# Designing a minibinder against the ferric uptake regulation protein

The target is the ferric uptake regulation protein (Fur) of Alphaproteobacteria, from a family of metal-sensing transcriptional regulators. The site is mostly helical: target Ala34, Leu35, Leu50, Ala51, Thr52, Tyr54, Arg55 and Arg58, plus Lys68 on a strand and Ala49 and Pro75 in loops.

Target sequence: MDIESLCAENGLRLTKPRRVILQVLSSMEDHPDALELHRRVAEIDPGIALATIYRTLRLLEEKGILEKHKFGDGPARFESADHPHHDHLIDVDTGDVIEFRSDEIERLQEEIARKHGFSIVSHKLEIYVKRRQ

Starting binder, 65 residues: MTFEEAFEKYKDDPDALLNEAFRIIKREGLEAAIEFLKFALKNGVSPELALEFYEDMIEFYEDNR

In silico complex, binder last:
């Protein structure tokens, strides 16, 4: 994703700190919280304050570029909003978040809604799990 | 520092102001967020910015309690 295009498409001014934050966000393959994002950003530019992370994450969520998830009572986690629809497994021991999509689950959800006279507009499925021995 | 001191020192630097507000809420607890909001509004901060700071202070406090 071109950083200048992302800012232009969403009406964001590209400041030097925002460029660094967006670089970190564009390379992420997981669901970090704000503190982890700050840690990664600080490896590139230690002068970027935690407050700058919070303000930037707010702006990106408001623009629909990021999705914010609260899983249980832990801190909010973030991911790109440009994914096709997917669901989440949450490992309660580690906090790890695993994306998945099951056509069988999607079909059953549609069947349940249909049986009650509805069409699905959207859904969220969060499954809290532990590692098997 | 106090909210008065932070506003005077960082009036042209919203990131520095919010970063100091994070230190204050961590030290003084959740009530500091509402006191900050009241002070910001009295001192001419736009309602939109004041609410953004308030929400960020709450989220920071809960992330780090």

The binder meets this site with helices 2 and 4. All structures and outcomes here are computed by structure prediction, and none is measured in an assay. Each design is built on the current lead and compared with it.

## Helix 4 and the supporting helices

Design 1 changes binder Phe7 to Tyr, at a helix 1 position with no steady target contact. The model calls this an improvement on the start. Tyr7 makes no steady contact either, but elsewhere binder Glu52 takes over from Glu55 in pairing with target Arg58, and binder Asp56 settles against target Tyr54. Any benefit is probably indirect. Tyr7 is carried forward.

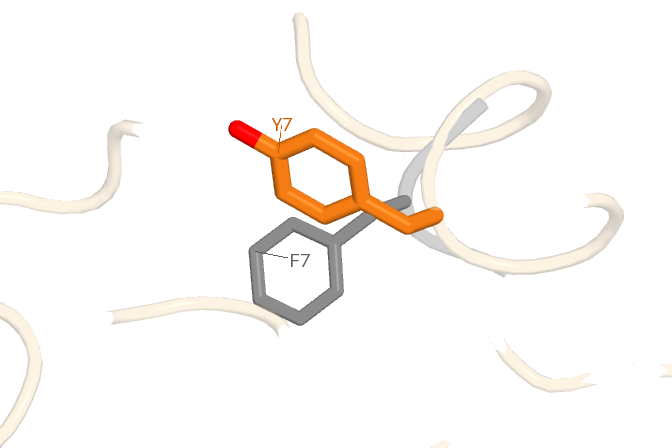
Phe7 to Tyr, with no target residue near enough to draw; close-ups show the old side chain in gray, the new in orange and target residues in blue. These views use one predicted model apiece and draw its polar contacts as dashes; the text counts only contacts that most of the models share.

Design 2 changes binder Asp56 to Leu. The aspartate, on helix 4, lies against target Tyr54 and Arg58 and forms a salt bridge with the latter. With leucine in place, the target is predicted to be engaged better. Leu56 packs against target Tyr54, Arg55 and Arg58, while binder Glu55 replaces Glu52 as a salt-bridge partner of Arg58. Arginine has a greasy stem beneath its charged tip, and leucine likely suits a patch formed by those stems and the tyrosine ring. This becomes the current lead.

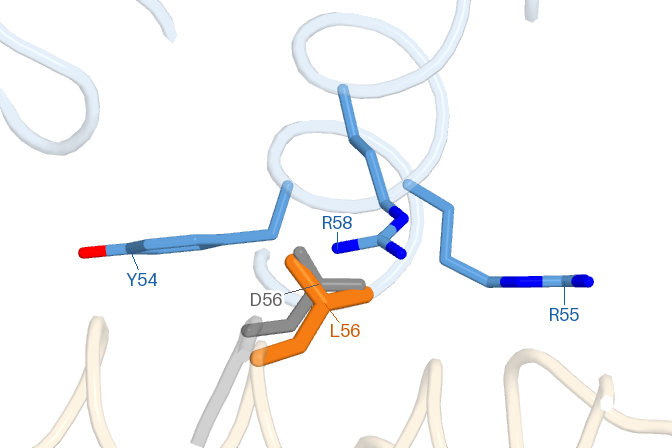
Asp56 to Leu, beside target Tyr54, Arg55 and Arg58.

Design 3 combines binder Ala32 to Ser, Ala40 to Met and Leu56 to Asp. The helix 3 alanines have no steady target contact, while Leu56 fills the patch just described. These mutations leave a much weaker predicted binder. Asp56 makes only its salt bridge to target Arg58, and binder Glu52 and Phe53 lose contact with target Arg55. Undoing design 2 is the obvious suspect, though Ser32 and Met40, both still off the interface, may contribute.

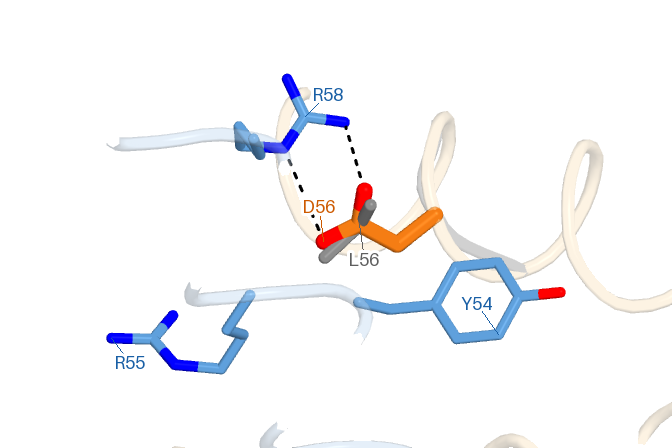
Leu56 to Asp, beside target Tyr54, Arg55 and Arg58.

Design 4 changes binder Glu35 to Asp, on helix 3 and out of contact with the target. The likely effect is that binding gets neither stronger nor weaker. Asp35 keeps the charge and stays off the interface, so the current lead stands.

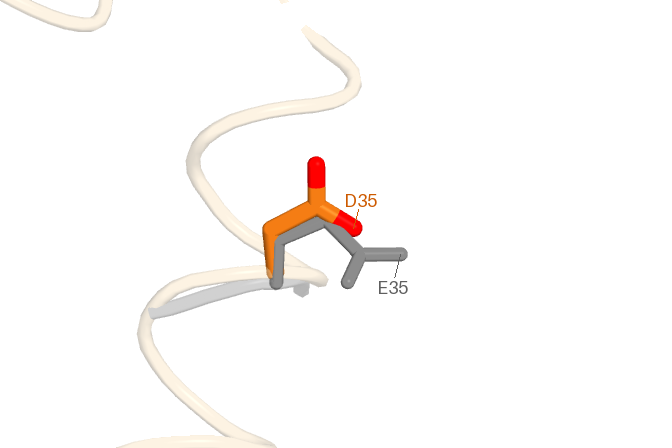
Glu35 to Asp, with no target residue near enough to draw.

## Helix 2 and the periphery

Design 5 changes binder Pro14 to Ser, where the proline only grazes target Arg55. The computed binding verdict is neutral. Ser14 hydrogen bonds to that arginine and binder Phe22 gains packing on target Leu50, but binder Phe53 loses its contact with Arg55. The gains and loss may cancel, and an exposed hydrogen bond often adds little because water competes for it. Pro14 stays.

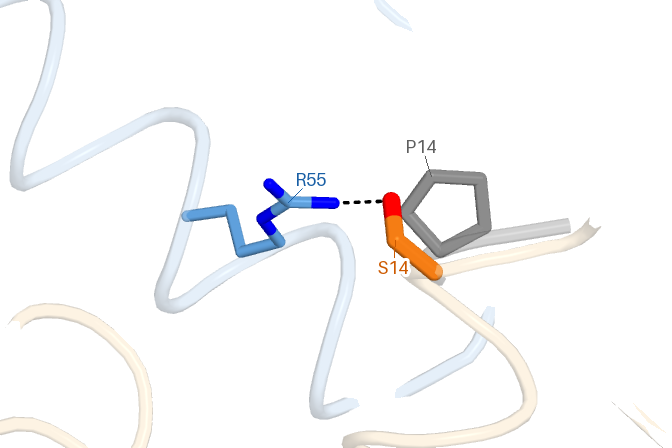
Pro14 to Ser, beside target Arg55.

Design 6 combines binder Asn19 to Gln, Lys26 to Arg and Asn64 to Ile. Asn19 rests on target Ala51, Lys26 has no steady contact, and Asn64 brushes target Leu35 and Tyr54. The prediction is an improvement on the current lead.

Gln19 packs on target Ala49 and Ala51 and hydrogen bonds to the backbone of Leu50 and Ala51. Arg26 just reaches target Leu50, and Ile64 brushes Leu35. Binder Phe22 gains packing on Leu50, while binder Glu59 leaves target Tyr54. Glutamine's extra reach to the backbone is an appealing explanation, but no variant isolates it. All three mutations are carried forward.

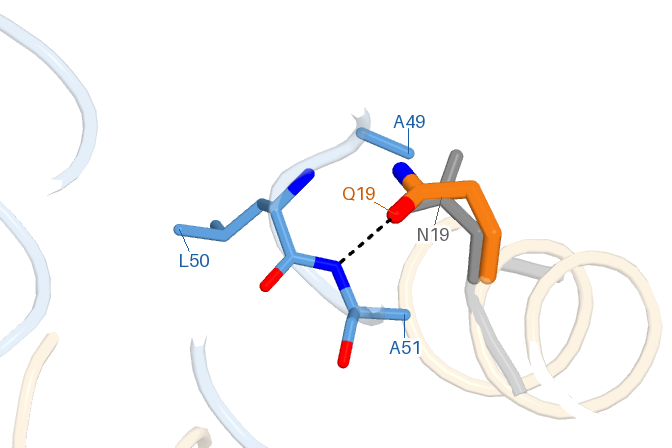
Asn19 to Gln, beside target Ala49, Leu50 and Ala51.

Design 7 combines binder Glu4 to Leu, Lys38 to Ile and Ala50 to Gly, on helices 1, 3 and 4. None of the old residues holds a target contact. With these in place, the modelled binder engages the target about as well as the current lead. The replacements also stay off the interface, which probably explains the tie, and none is kept.

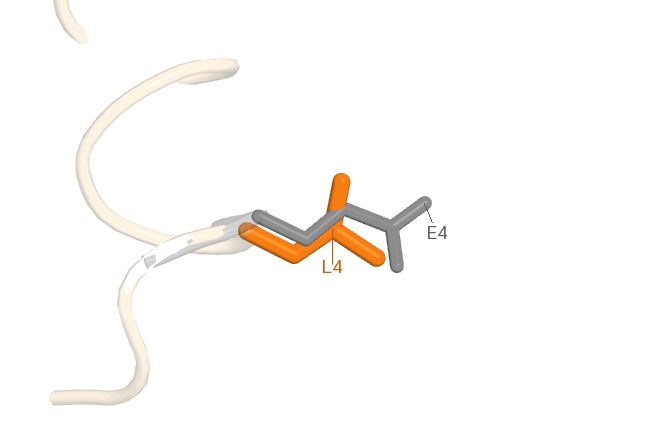
Glu4 to Leu, with no target residue near enough to draw.

## The helix 4 face and its surroundings

Design 8 combines binder Arg26 to Trp, Glu52 to Lys and Glu59 to Trp. Arg26 grazes target Leu50, Glu52 pairs with target Arg55 and packs on Arg58, and Glu59 pairs with target Lys68. The set leaves the binder weaker in the prediction.

Trp59 finds packing on target Tyr54, Leu57 and Phe78, but Trp26 and Lys52 make no steady contact. The salt bridges from both glutamates disappear, as does binder Phe53's contact with Arg55. Removing acids and adding a lysine opposite a basic surface plausibly costs more than the new packing returns, although the blame cannot be divided. The set is dropped.

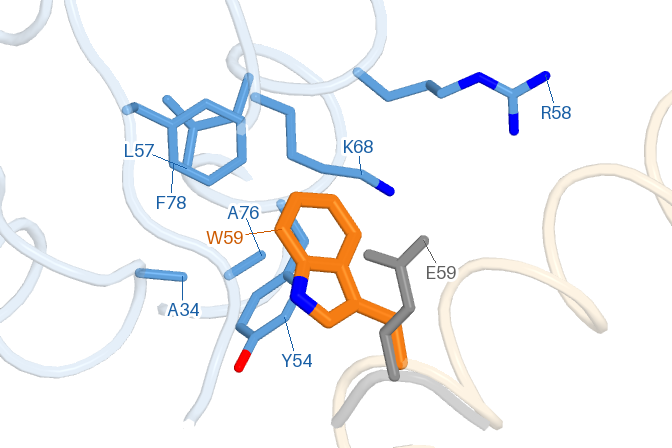
Glu59 to Trp, with nearby target residues including Tyr54, Leu57, Lys68 and Phe78.

Design 9 changes binder Phe36 to Tyr, at a helix 3 position that does not engage the target. Binding is expected to stay about the same. Tyr36 adds no contact and its hydroxyl appears tolerated, so Phe36 remains.

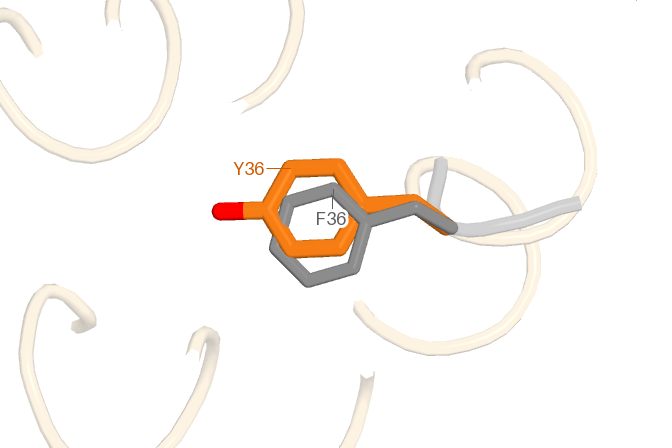
Phe36 to Tyr, with no target residue near enough to draw.

Design 10 changes binder Leu56 to Ala, trimming the side chain that lies across target Tyr54, Arg55 and Arg58. The predicted verdict is strongly unfavorable. Ala56 reaches only Tyr54, and binder Glu52 also stops packing on Arg58. Together with the aspartate results, this suggests that being nonpolar is not enough: the position needs the bulk to cover the arginine stems. Leu56 stays.

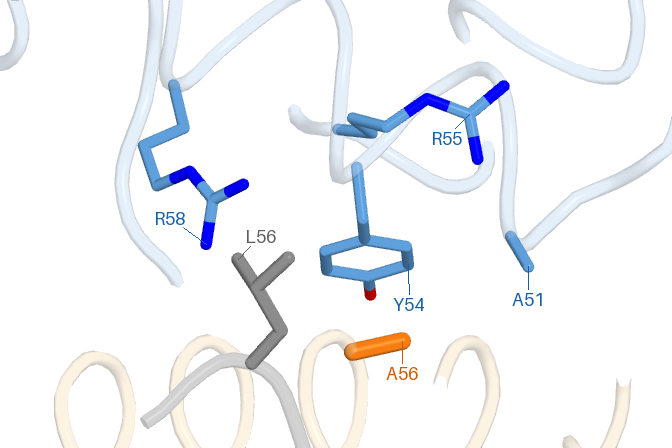
Leu56 to Ala, beside target Ala51, Tyr54, Arg55 and Arg58.

Design 11 changes binder Glu20 to His, on helix 2 but without a steady target contact. The model reports essentially no change from the current lead. His20 makes no contact either, so this particular acid seems dispensable. The mutation is not adopted.

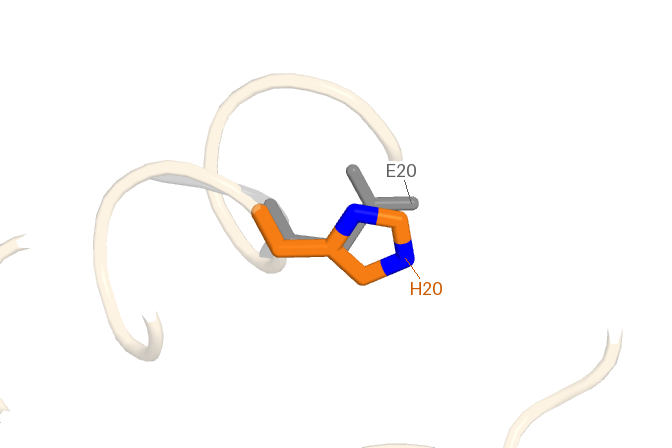
Glu20 to His, with no target residue near enough to draw.

Design 12 changes binder Ala50 to Gly on its own, at a helix 4 position clear of the target. With glycine in place, predicted engagement matches the current lead. Gly50 touches nothing on the target, echoing design 7. Glycine generally destabilizes helices, but no cost shows here. Ala50 is retained.

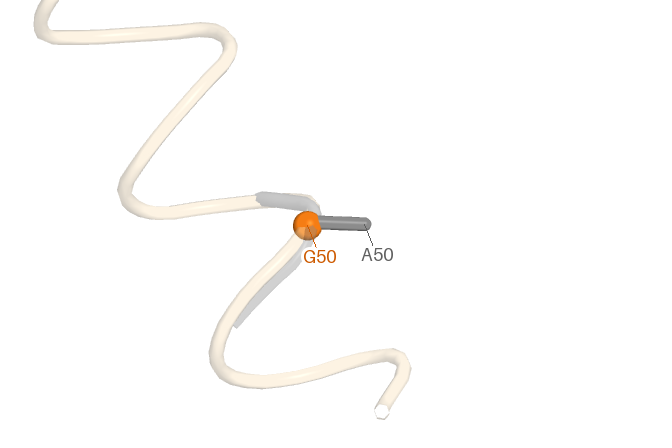
Ala50 to Gly, with no target residue near enough to draw.

Design 13 combines binder Phe53 to Trp, Glu55 to Met and Glu59 to Lys. Phe53 lies against target Arg55, while Glu55 and Glu59 pair with target Arg58 and Lys68, respectively. These mutations leave a far weaker predicted binder. The model cannot place it reliably, so there are no new contacts to read. Lost acids, a lysine facing Lys68 and an oversized ring could each contribute. None is kept.

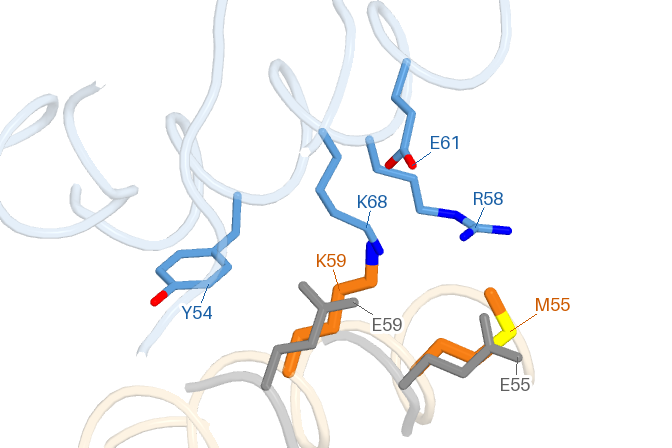
Glu59 to Lys and Glu55 to Met, shown with target Tyr54, Arg58, Glu61 and Lys68.

Design 14 changes binder Glu55 to Asp, shortening a salt-bridge partner of target Arg58. The likely effect on binding is negligible. Asp55 forms the same bridge, suggesting that the flexible arginine can meet either acid. The current lead keeps Glu55.

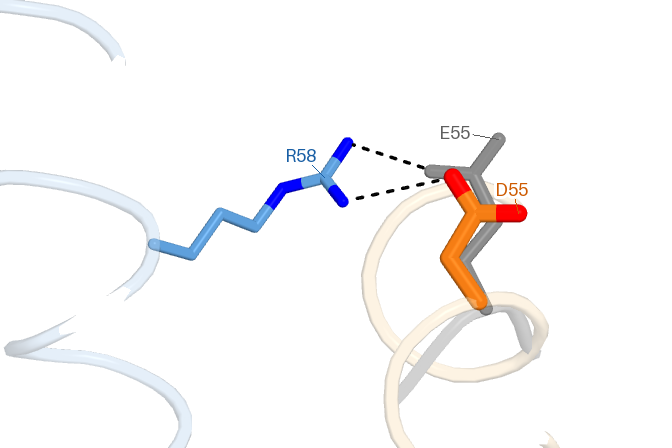
Glu55 to Asp, beside target Arg58.

Design 15 combines binder Pro14 to Ala, Glu55 to Asp and Tyr61 to His. Pro14 skims target Arg55, Glu55 pairs with target Arg58, and Tyr61 has no steady contact. Here the computed verdict is heavily unfavorable.

The replacements behave much like the originals, yet binder Phe60 loses its packing on target Leu50 and binder Asp63 its hydrogen bond to target Tyr54. Since Asp55 alone is neutral, suspicion falls on the other mutations or the combination. Tyr61 may help position the end of helix 4, but that is untested. The set is discarded.

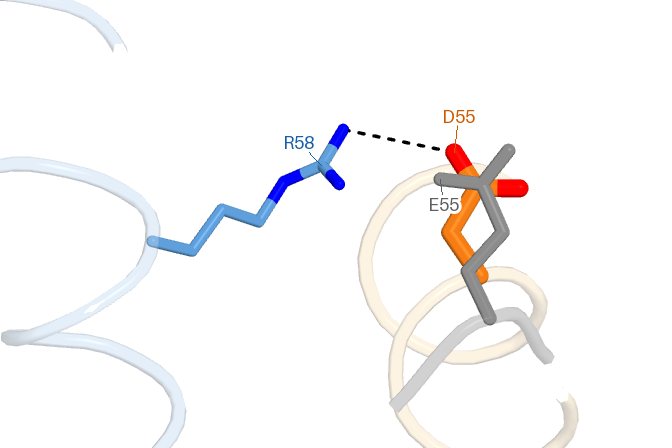
Glu55 to Asp as part of design 15, beside target Arg58.

## Packing around target Tyr54 and Arg55

Design 16 combines binder Pro14 to Asp, Leu18 to Tyr and Phe53 to Met. Pro14 lightly touches target Arg55, Leu18 packs on target Ala51 and Arg55, and Phe53 rests on Arg55. The prediction is a regression from the current lead.

Asp14 still only skims the arginine, Tyr18 keeps Arg55 but loses Ala51, and Met53 has no steady contact. Binder Asp15 comes away from target Thr52, and binder Gln19 loses its bond to the Leu50 backbone, although binder Glu59 regains target Tyr54. The larger tyrosine may nudge helix 2 out of place, but it is not tested alone. None of these is kept.

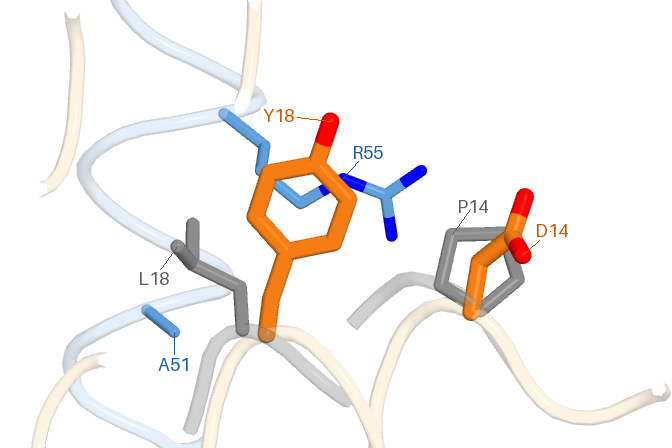
Leu18 to Tyr and Pro14 to Asp, beside target Ala51 and Arg55.

Design 17 changes binder Phe53 to Tyr, adding a hydroxyl to the ring that rests on target Arg55. With tyrosine in place, the target is engaged less well in the model. Tyr53 makes only glancing contact with the arginine. That alone is an incomplete explanation, because design 5 loses the same packing without a net penalty. The hydroxyl may also fit its surroundings poorly, and Phe53 stays.

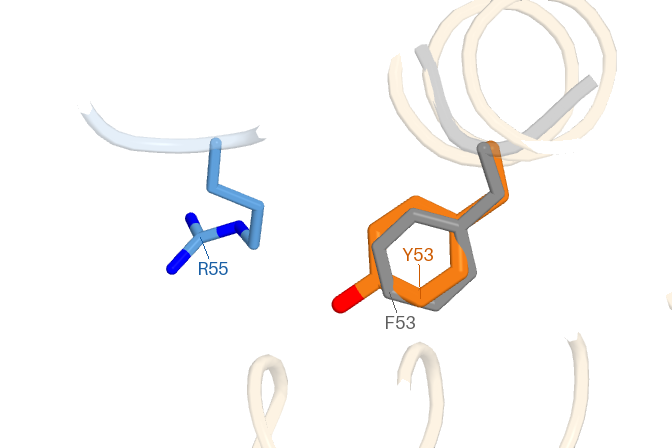
Phe53 to Tyr, beside target Arg55.

Design 18 changes binder Phe60 to Ser, replacing a ring that packs on target Leu50 and Tyr54. This leaves the binder much weaker by prediction, with no dependable bound arrangement. A small polar side chain presumably cannot cover that hydrophobic surface, and may weaken the binder's own packing too. Phe60 is retained.

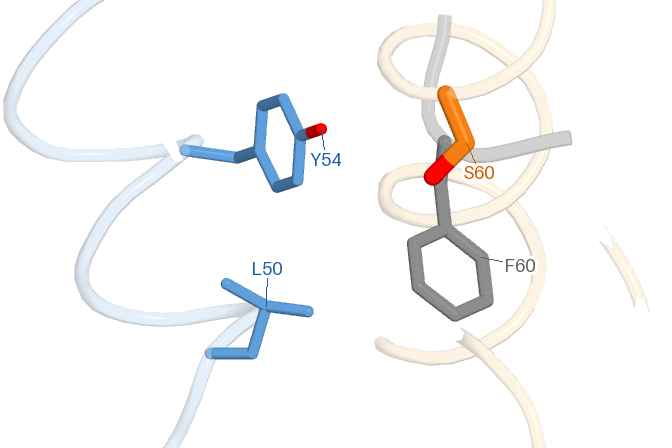
Phe60 to Ser, shown with target Leu50 and Tyr54.

## The whole interface

The best overall is design 6, which carries Phe7 to Tyr, Asn19 to Gln, Lys26 to Arg, Asp56 to Leu and Asn64 to Ile. It is predicted to bind far better than the start, with a confidently modelled interface.

Final binder: MTFEEAYEKYKDDPDALLQEAFRIIRREGLEAAIEFLKFALKNGVSPELALEFYELMIEFYEDIR

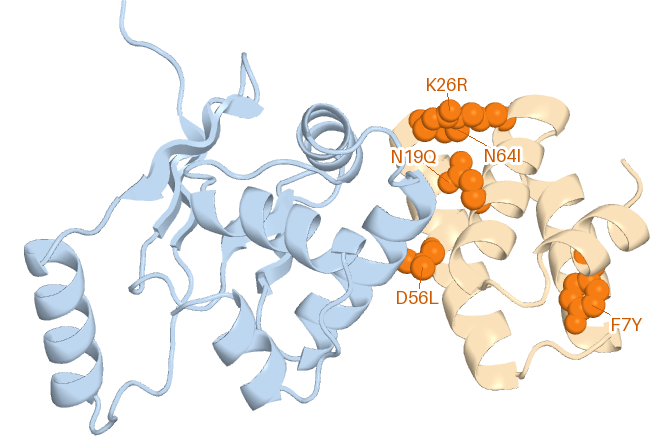
The final complex, with the target in pale blue, the binder in pale orange and side chains that differ from the start as orange spheres.

The predictions favor a hydrophobic center on helix 4. Binder Leu56 covers target Tyr54 and the stems of Arg55 and Arg58, Phe60 covers target Leu50 and Tyr54, and Phe53 rests on target Arg55. Single mutations support all three choices.

On helix 2, the favored design packs Leu18 and Phe22 around target Ala51, with Gln19 reaching the neighboring backbone and Asp15 engaging target Thr52 and Arg55. Acids line helix 4: binder Glu52 pairs with target Arg55, Glu55 (or Asp) with target Arg58, and Glu59 with target Lys68, while Asp63 hydrogen bonds to target Tyr54. The evidence for these positions is less direct, coming mostly from contacts and combined mutations.

The predictions argue against alanine or aspartate at binder position 56, serine at 60 and tyrosine at 53. More tentatively, they disfavor replacing the acids that face this basic site with lysines or hydrophobic residues. Most mutations away from the interface make little computed difference, though Tyr7 suggests that the supporting helices can still matter.